# Editing a nanobody against an Enterococcus PTS EIIA protein

The nanobody covers a largely helical surface of the PTS EIIA type-4 domain-containing protein from Enterococcus, where aromatic and methionine side chains lie among charged ones.

Target sequence: MIGIIIATHDHLAESLLKTAEAILGDQSCVETLNIEPGATGIQAKVEQVAEQVLKENDELIWLVDMFGGTPFRYASYCMMDDPRQALVTGVNLPMLLQALVNREITAKKLAQLLELEGKQTIRRI

Starting nanobody: QLQLVESGGGLVQAGGSMRLSCAASRNVAGDILGWHRQAPGKQRELVAKILDDFPKYADSVKGRFTISRDNTKNTVYLQMNSLKVEDTAVYYCAALDLSIYPGYWGQGTQVTVSS

Predicted complex (target, then binder):
Amino acid sequence: MIGIIIATHDHLAESLLKTAEAILGDQSCVETLNIEPGATGIQAKVEQVAEQVLKENDELIWLVDMFGGTPFRYASYCMMDDPRQALVTGVNLPMLLQALVNREITAKKLAQLLELEGKQTIRRI
Amino acid sequence: QLQLVESGGGLVQAGGSMRLSCAASRNVAGDILGWHRQAPGKQRELVAKILDDFPKYADSVKGRFTISRDNTKNTVYLQMNSLKVEDTAVYYCAALDLSIYPGYWGQGTQVTVSS
């Protein structure tokens, strides 16, 4: 089963999870990391949360807010060189909902699904 | 483009110490910096890496090796203490800019630990 960490600038991660749980009910093995401006010791906390999730789950997927941002940087350092981990950028509510209902595949396959379907859910009118 | 130049390798007796240096040709403050090694007949393996001030080490070197960086000199170091014969390898400096894949490698420096 895949554990999920949502890591974002500021409190976006917490708000996304709260909204998703209002739709799907309470979710297990999902963690949030709110990266506040000027915070210290963030990488140590990122590594600790990842280790805790991987004690309870076979694999881990990171959902981060933006490519190249601070949450991306910390999560990438944590996940690189670990085949149990995958990462997707550009997290939004549809992506998180999709992840929460597809936790029975590999983290790498879930990451591919989220990238493909995430692009398809963004439309102009 | 990034060039990495290792220095400080050589011959050392078991139980001894050695410090490797790696000079980068540009600012690497945002990069993941690391040391890998390749012993004869083996695959290249991670020894240590660092992002900002957060180091990570292979289990085989924990407590004996220390990675550090000096961003004012664009240099990463590997302090190797309590050296063992099994530490004998070519040591490679590596840098990874997270927005660019693959990373960059130095030419390597030989470390030989004699019993």
């Amino acid at each position: 089963m895949i554990g999920i960490i949502i890591a974002t600038h500021d409190h976006l991660a917490e708000s996304l999870l709260k909204t998703a749980e209002a739709i799907l009910g309470d979710q297990s093995c999902v963690e949030t990391l709110n990266i506040e401006p000027g915070a210290t010791g963030i990488q140590a906390k990122v590594e600790q949360v990842a280790e805790q999730v991987l004690k309870e789950n076979d694999e881990l997927i990171w959902l981060v807010d933006m490519f190249g941002g601070t949450p991306f940087r910390y999560a990438s350092y944590c996940m690189m060189d670990d085949p149990r981990q995958a990462l997707v950028t550009g997290v939004n509510l549809p992506m998180l909902l999709q992840a929460l209902v597809n936790r029975e595949i590999t983290a790498k396959k879930l990451a591919q699904l989220l990238e493909l379907e995430g692009k398809q859910t963004i439309r102009r009118i | 483009q990034l060039q990495l130049v290792e220095s400080g390798g050589g011959l050392v007796q078991a139980g001894g110490s050695m410090r490797l240096s790696c000079a980068a040709s540009r600012n690497v403050a945002g990069d993941i910096l690391g040391w890998h090694r390749q012993a004869p007949g083996k695959q290249r393996e991670l020894v240590a890496k660092i992002l900002d001030d957060f180091p990570k080490y292979a289990d085989s070197v924990k407590g004996r090796f220390t990675i550090s960086r000096d961003n004012t000199k664009n240099t990463v170091y590997l302090q190797m203490n309590s050296l063992k014969v099994e530490d004998t390898a070519v040591y490679y400096c590596a840098a990874l800019d997270l927005s660019i894949y693959p990373g960059y490698w130095g030419q390597g420096t030989q470390v030989t630990v004699s019993s």

Every structure and effect described here comes from computational prediction rather than measurement. Numbering is sequential along each chain and follows no antibody scheme, and residues belong to the binder unless labelled as the target's.

In the starting design, Ile32 of CDR1 and Lys49, Leu51, Phe54 and Lys56 of CDR2 surround target Tyr77. Lys49, Asp52 and Lys56 form salt bridges with target Asp81, Arg73 and Glu47, respectively, while Leu98 of CDR3 rests against target Phe72, Arg73 and Ser76. Each variant is built on and compared with the incumbent, the best design so far.

## The flanks at target Glu47 and Asp81

After p.Phe54Tyr in CDR2, the binder is predicted to show about the same affinity as the starting design, which remains the incumbent. The hydroxylated ring still lies against target Gln43, Ala44 and Glu47. The backbone hydrogen bond to target Tyr77 survives, although packing against that residue lapses and Leu98 leaves target Ser76.

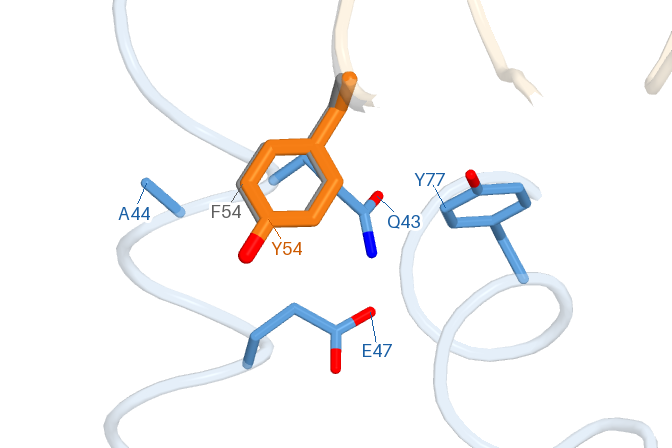
The p.Phe54Tyr edit beside target Gln43, Ala44, Glu47 and Tyr77, with the old side chain gray, the new one orange and target residues blue. Dashes in these pictures mark polar contacts in a single prediction; only those that persist from model to model count as bonds in the text.

If p.Gly103Arg in CDR3 is tested, it is expected to come out far ahead of the incumbent. Glycine has no stable contact, whereas arginine reaches a target loop, lying against its Met80 and pairing with its Asp81. Lys49 gives up that salt bridge and gains a hydrogen bond to the backbone of target Tyr77. The long cationic side chain plausibly adds an anchor while freeing the lysine. This edit is carried forward.

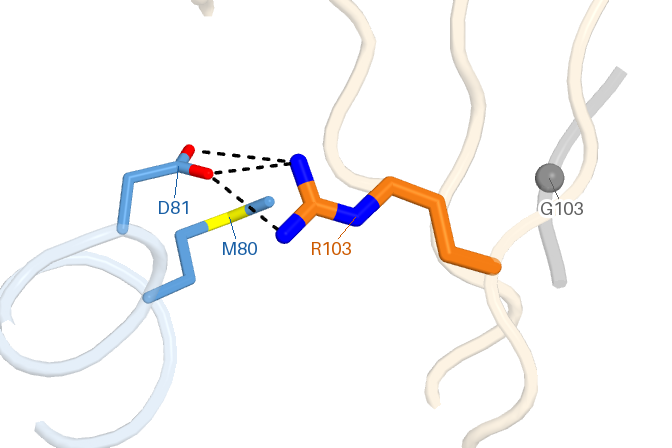
The p.Gly103Arg edit beside target Met80 and Asp81.

## CDR2 around target Arg73 and Tyr77

With p.Lys49Tyr, the prediction is much looser binding. Tyrosine still touches target Tyr77 and Met80 but lacks lysine's hydrogen bonds to their backbone, and Arg103 loses its salt bridge. A rigid ring seems a poor substitute for a flexible amine that can reach backbone carbonyls.

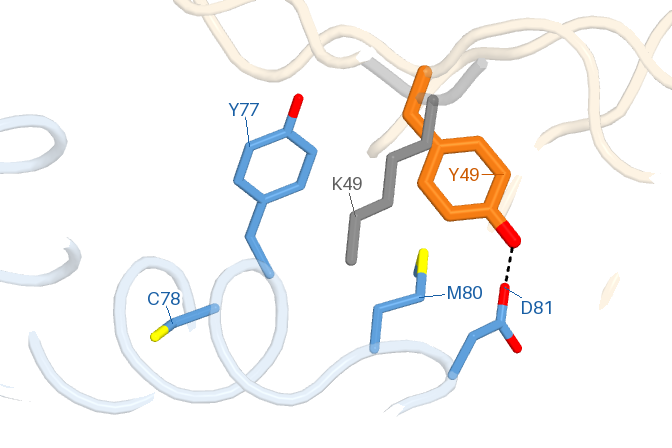
The p.Lys49Tyr edit beside target Tyr77, Cys78, Met80 and Asp81.

The p.Asp52Gly/p.Phe54Val variant is modelled as binding far more weakly than the incumbent. It removes the carboxylate paired with target Arg73 and the ring covering target Gln43, Glu47 and Tyr77. No reliable bound arrangement emerges, and the two losses cannot be separated.

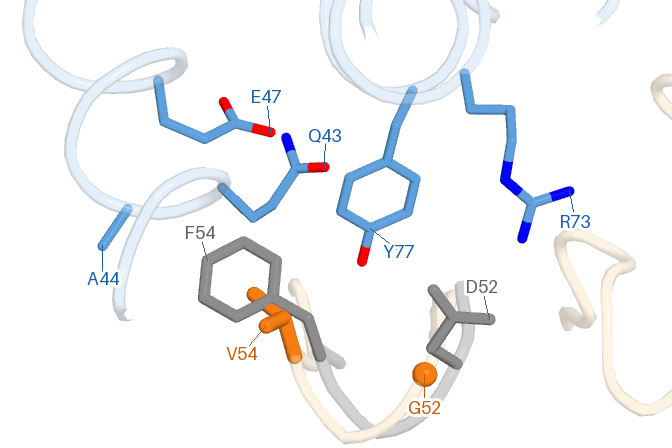
The p.Asp52Gly/p.Phe54Val edits beside target Gln43, Ala44, Glu47, Arg73 and Tyr77.

For p.Leu51Asp, the computed outcome is a much looser binder whose placement is uncertain. Leucine lies against target Arg73 and Tyr77, and a short charged group in that space probably pays a high price for shedding water.

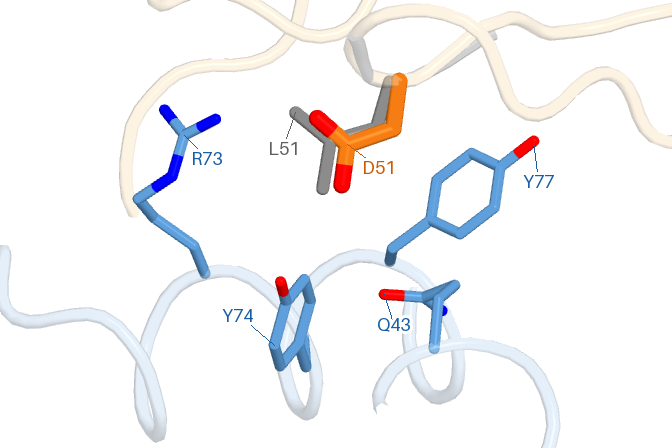
The p.Leu51Asp variant laid onto the earlier design's pose, with target Gln43, Arg73, Tyr74 and Tyr77.

The predicted effect of p.Pro55Tyr is greatly reduced target engagement. Either residue only grazes target Tyr77, and Leu51 even gains contact with target Tyr74, so the contacts do not explain the loss. Proline may help hold CDR2 in shape.

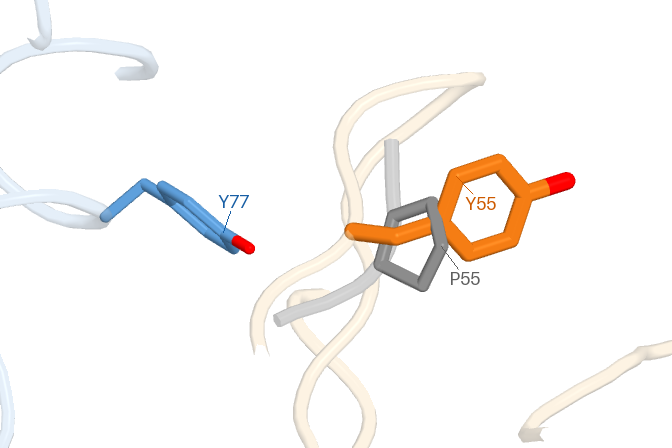
The p.Pro55Tyr edit beside target Tyr77.

After p.Leu51Gly/p.Asp52Ala, the binder is expected to lose affinity relative to the incumbent. Gly51 makes a backbone hydrogen bond to target Tyr77, but both the leucine packing and the salt bridge to target Arg73 disappear. Lys49 pairs with target Asp81 again, apparently without making up the difference.

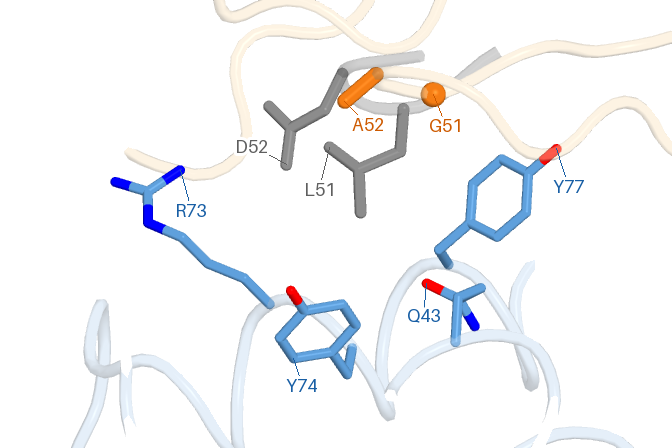
The p.Leu51Gly/p.Asp52Ala edits beside target Gln43, Arg73, Tyr74 and Tyr77.

## Charged side chains facing target Arg73 to Asp81

If p.Arg103Ser is tested, it is predicted to fall far behind the incumbent. Short, neutral serine loses the contacts with target Met80 and Asp81. Lys49 returns to that aspartate and releases the backbone of target Tyr77, supporting the idea that arginine lets the two binder residues take separate roles.

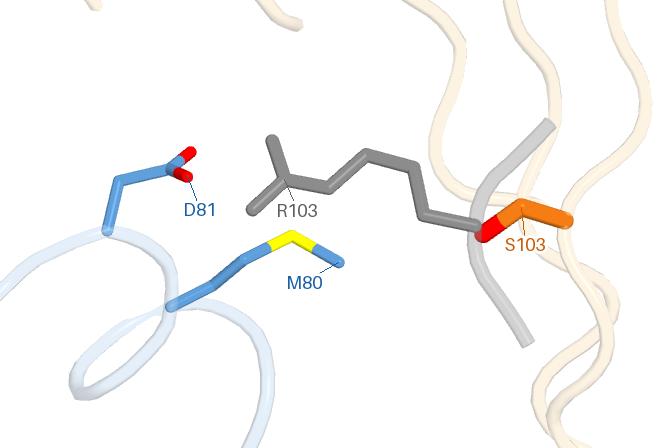
The p.Arg103Ser edit beside target Met80 and Asp81.

Introducing p.Lys49Phe gives much looser modelled binding, with no trustworthy placement on the target. Like the tyrosine variant, this suggests that a ring cannot replace lysine's hydrogen bonds to the target backbone.

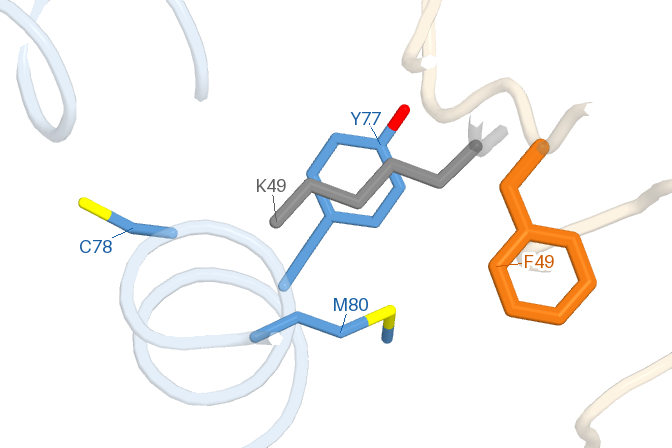
The p.Lys49Phe edit beside target Tyr77, Cys78 and Met80.

The p.Asp52Tyr variant is predicted to bind far more weakly than the incumbent, and its bound geometry is unresolved. A bulky neutral ring replaces the charge partner of target Arg73, so lost attraction, crowding or both may be responsible.

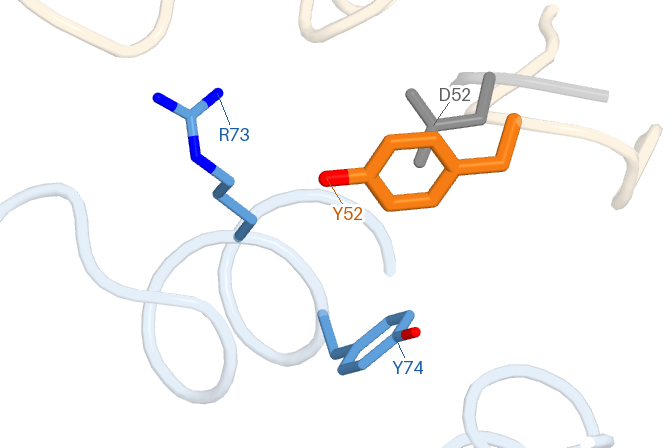
The p.Asp52Tyr edit beside target Arg73 and Tyr74.

## The CDR loops across the helical face

For p.Gly30Asp/p.Phe54Tyr, the computed outcome is a tighter binder, and both edits pass into the incumbent. In CDR1, Asp30 only brushes target Arg73, to which glycine made a backbone hydrogen bond. Tyr54 keeps the phenylalanine's contacts and adds target Ala44. Charge attraction or broader packing could help, but neither edit is tried alone in this background, and Tyr54 makes little difference in the starting one.

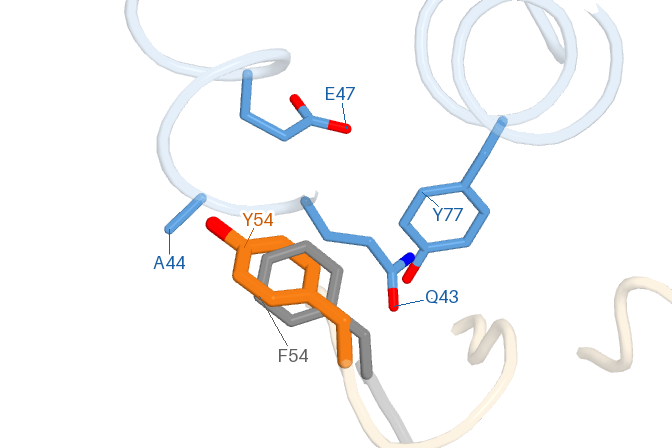
The p.Phe54Tyr edit beside target Gln43, Ala44, Glu47 and Tyr77.

The modelled effect of p.Leu51Val/p.Asp52Phe is sharply reduced engagement, without a dependable pose. Valine shortens the side chain facing target Arg73 and Tyr77, while phenylalanine removes the charge needed for the salt bridge. Either change could contribute.

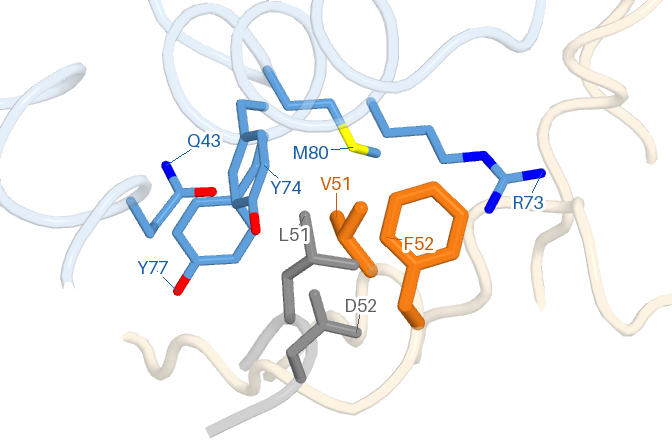
The p.Leu51Val/p.Asp52Phe edits beside target Gln43, Arg73, Tyr74, Tyr77 and Met80.

After p.Ile32Phe/p.Arg103Ala, the binder shows a large predicted loss in affinity. Phe32 meets target Ser76, Tyr77 and Met80 as isoleucine does, but Ala103 lets go of target Met80 and Asp81. Tyr101 in CDR3 also loses its packing with target Phe72 and hydrogen bond to target Ser76. The result resembles that of Ser103, although a cost from Phe32 cannot be excluded.

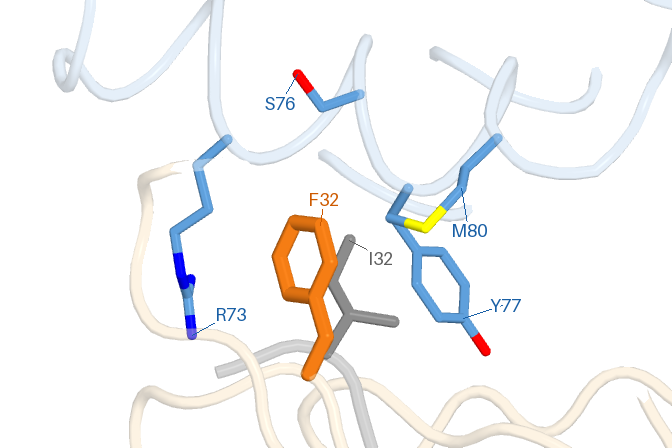
The p.Ile32Phe edit beside target Arg73, Ser76, Tyr77 and Met80.

If p.Pro55Trp/p.Ile100Phe is tested, it is expected to trail the incumbent by a wide margin. Position 55 still just skims target Tyr77, as CDR3 position 100 does target Phe67. However, Tyr54 loses packing against target Ala44 and Glu47, and Lys56 against the latter. This fits a shaping role for the proline between them, without isolating it.

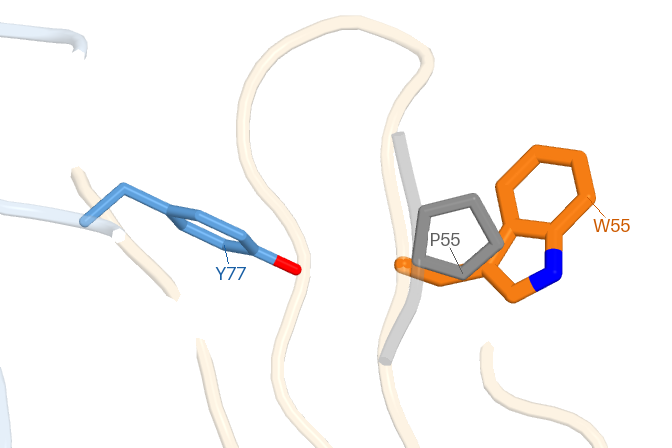
The p.Pro55Trp edit beside target Tyr77.

With p.Lys49Met, predicted binding is much looser. Methionine lies against target Tyr77 and Met80 but cannot donate lysine's hydrogen bonds to their backbone, and Ile32 and Tyr101 also lose contacts. Since a flexible chain of similar size fares poorly, as the rings do, the charged amine is probably what matters.

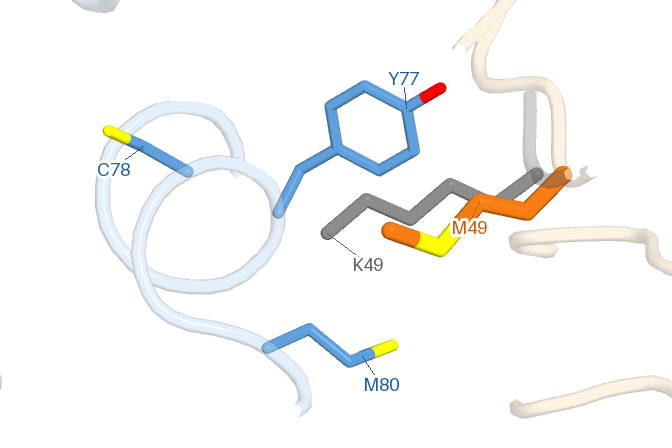
The p.Lys49Met edit beside target Tyr77, Cys78 and Met80.

## CDR3 near target Phe67

The p.Pro102Ile variant is modelled as binding more strongly than the incumbent and replaces it. Neither side chain contacts the target consistently, so the effect appears indirect, perhaps through a less constrained CDR3 backbone. Tyr101 reaches target Phe67, Leu51 meets target Tyr74, and Asp30 gains a backbone hydrogen bond to target Arg73. In exchange, Tyr101 leaves target Ser76 and Lys49 loses its bond to the backbone of target Met80.

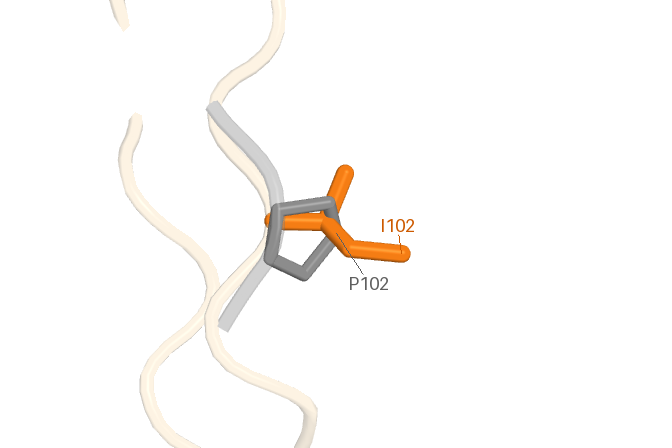
The p.Pro102Ile edit, with no target residue near enough to draw.

For p.Ser99Asp, predicted binding is roughly on par with the incumbent, so serine stays. Both residues make only glancing contact with target Phe67, and the added charge finds no partner.

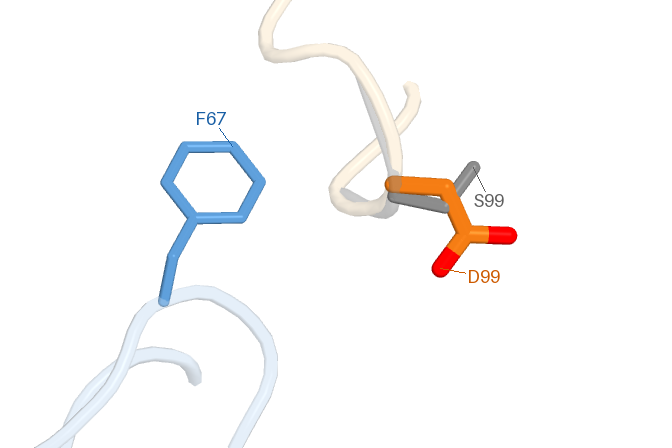
The p.Ser99Asp edit beside target Phe67.

## The whole interface

The best design carries p.Gly30Asp/p.Phe54Tyr/p.Pro102Ile/p.Gly103Arg. It is predicted to bind far better than the starting nanobody, and its interface is modelled with confidence.

Final nanobody: QLQLVESGGGLVQAGGSMRLSCAASRNVADDILGWHRQAPGKQRELVAKILDDYPKYADSVKGRFTISRDNTKNTVYLQMNSLKVEDTAVYYCAALDLSIYIRYWGQGTQVTVSS

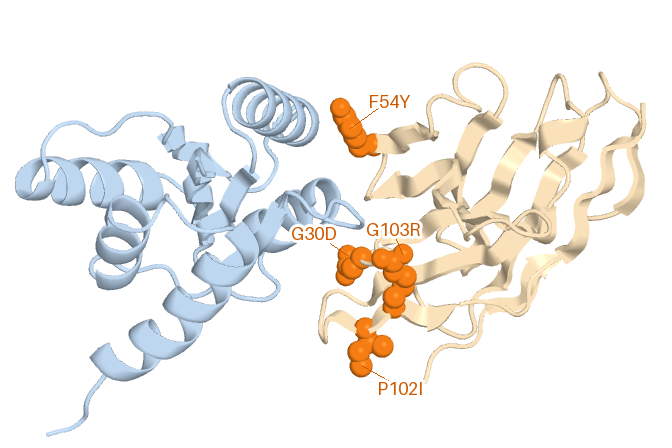
The final complex, with the target pale blue, the binder pale orange and side chains that differ from the start as orange spheres.

The predictions favor a binder that encloses target Tyr77 with nonpolar side chains and matches the charges around it. Aliphatic Ile32 and Leu51 and an aromatic ring at position 54 supply the central packing, which Leu98 and Tyr101 extend toward target Phe72 and Phe67. Asp52 pairs with target Arg73, Lys56 with target Glu47 and Arg103 with target Asp81, leaving the Lys49 amine to bond to the target backbone. Isoleucine is preferred to proline at position 102, while Asp30 and Tyr54 are supported as a gain only together.

The predictions disfavor aromatic or nonpolar replacements for Lys49, an acid at position 51, a short side chain at position 103 and large rings in place of Pro55. Every variant lacking Asp52 also falls behind. Positions 55 and 102 suggest that a residue with little or no target contact can still matter, probably by shaping the loop that carries the contacts.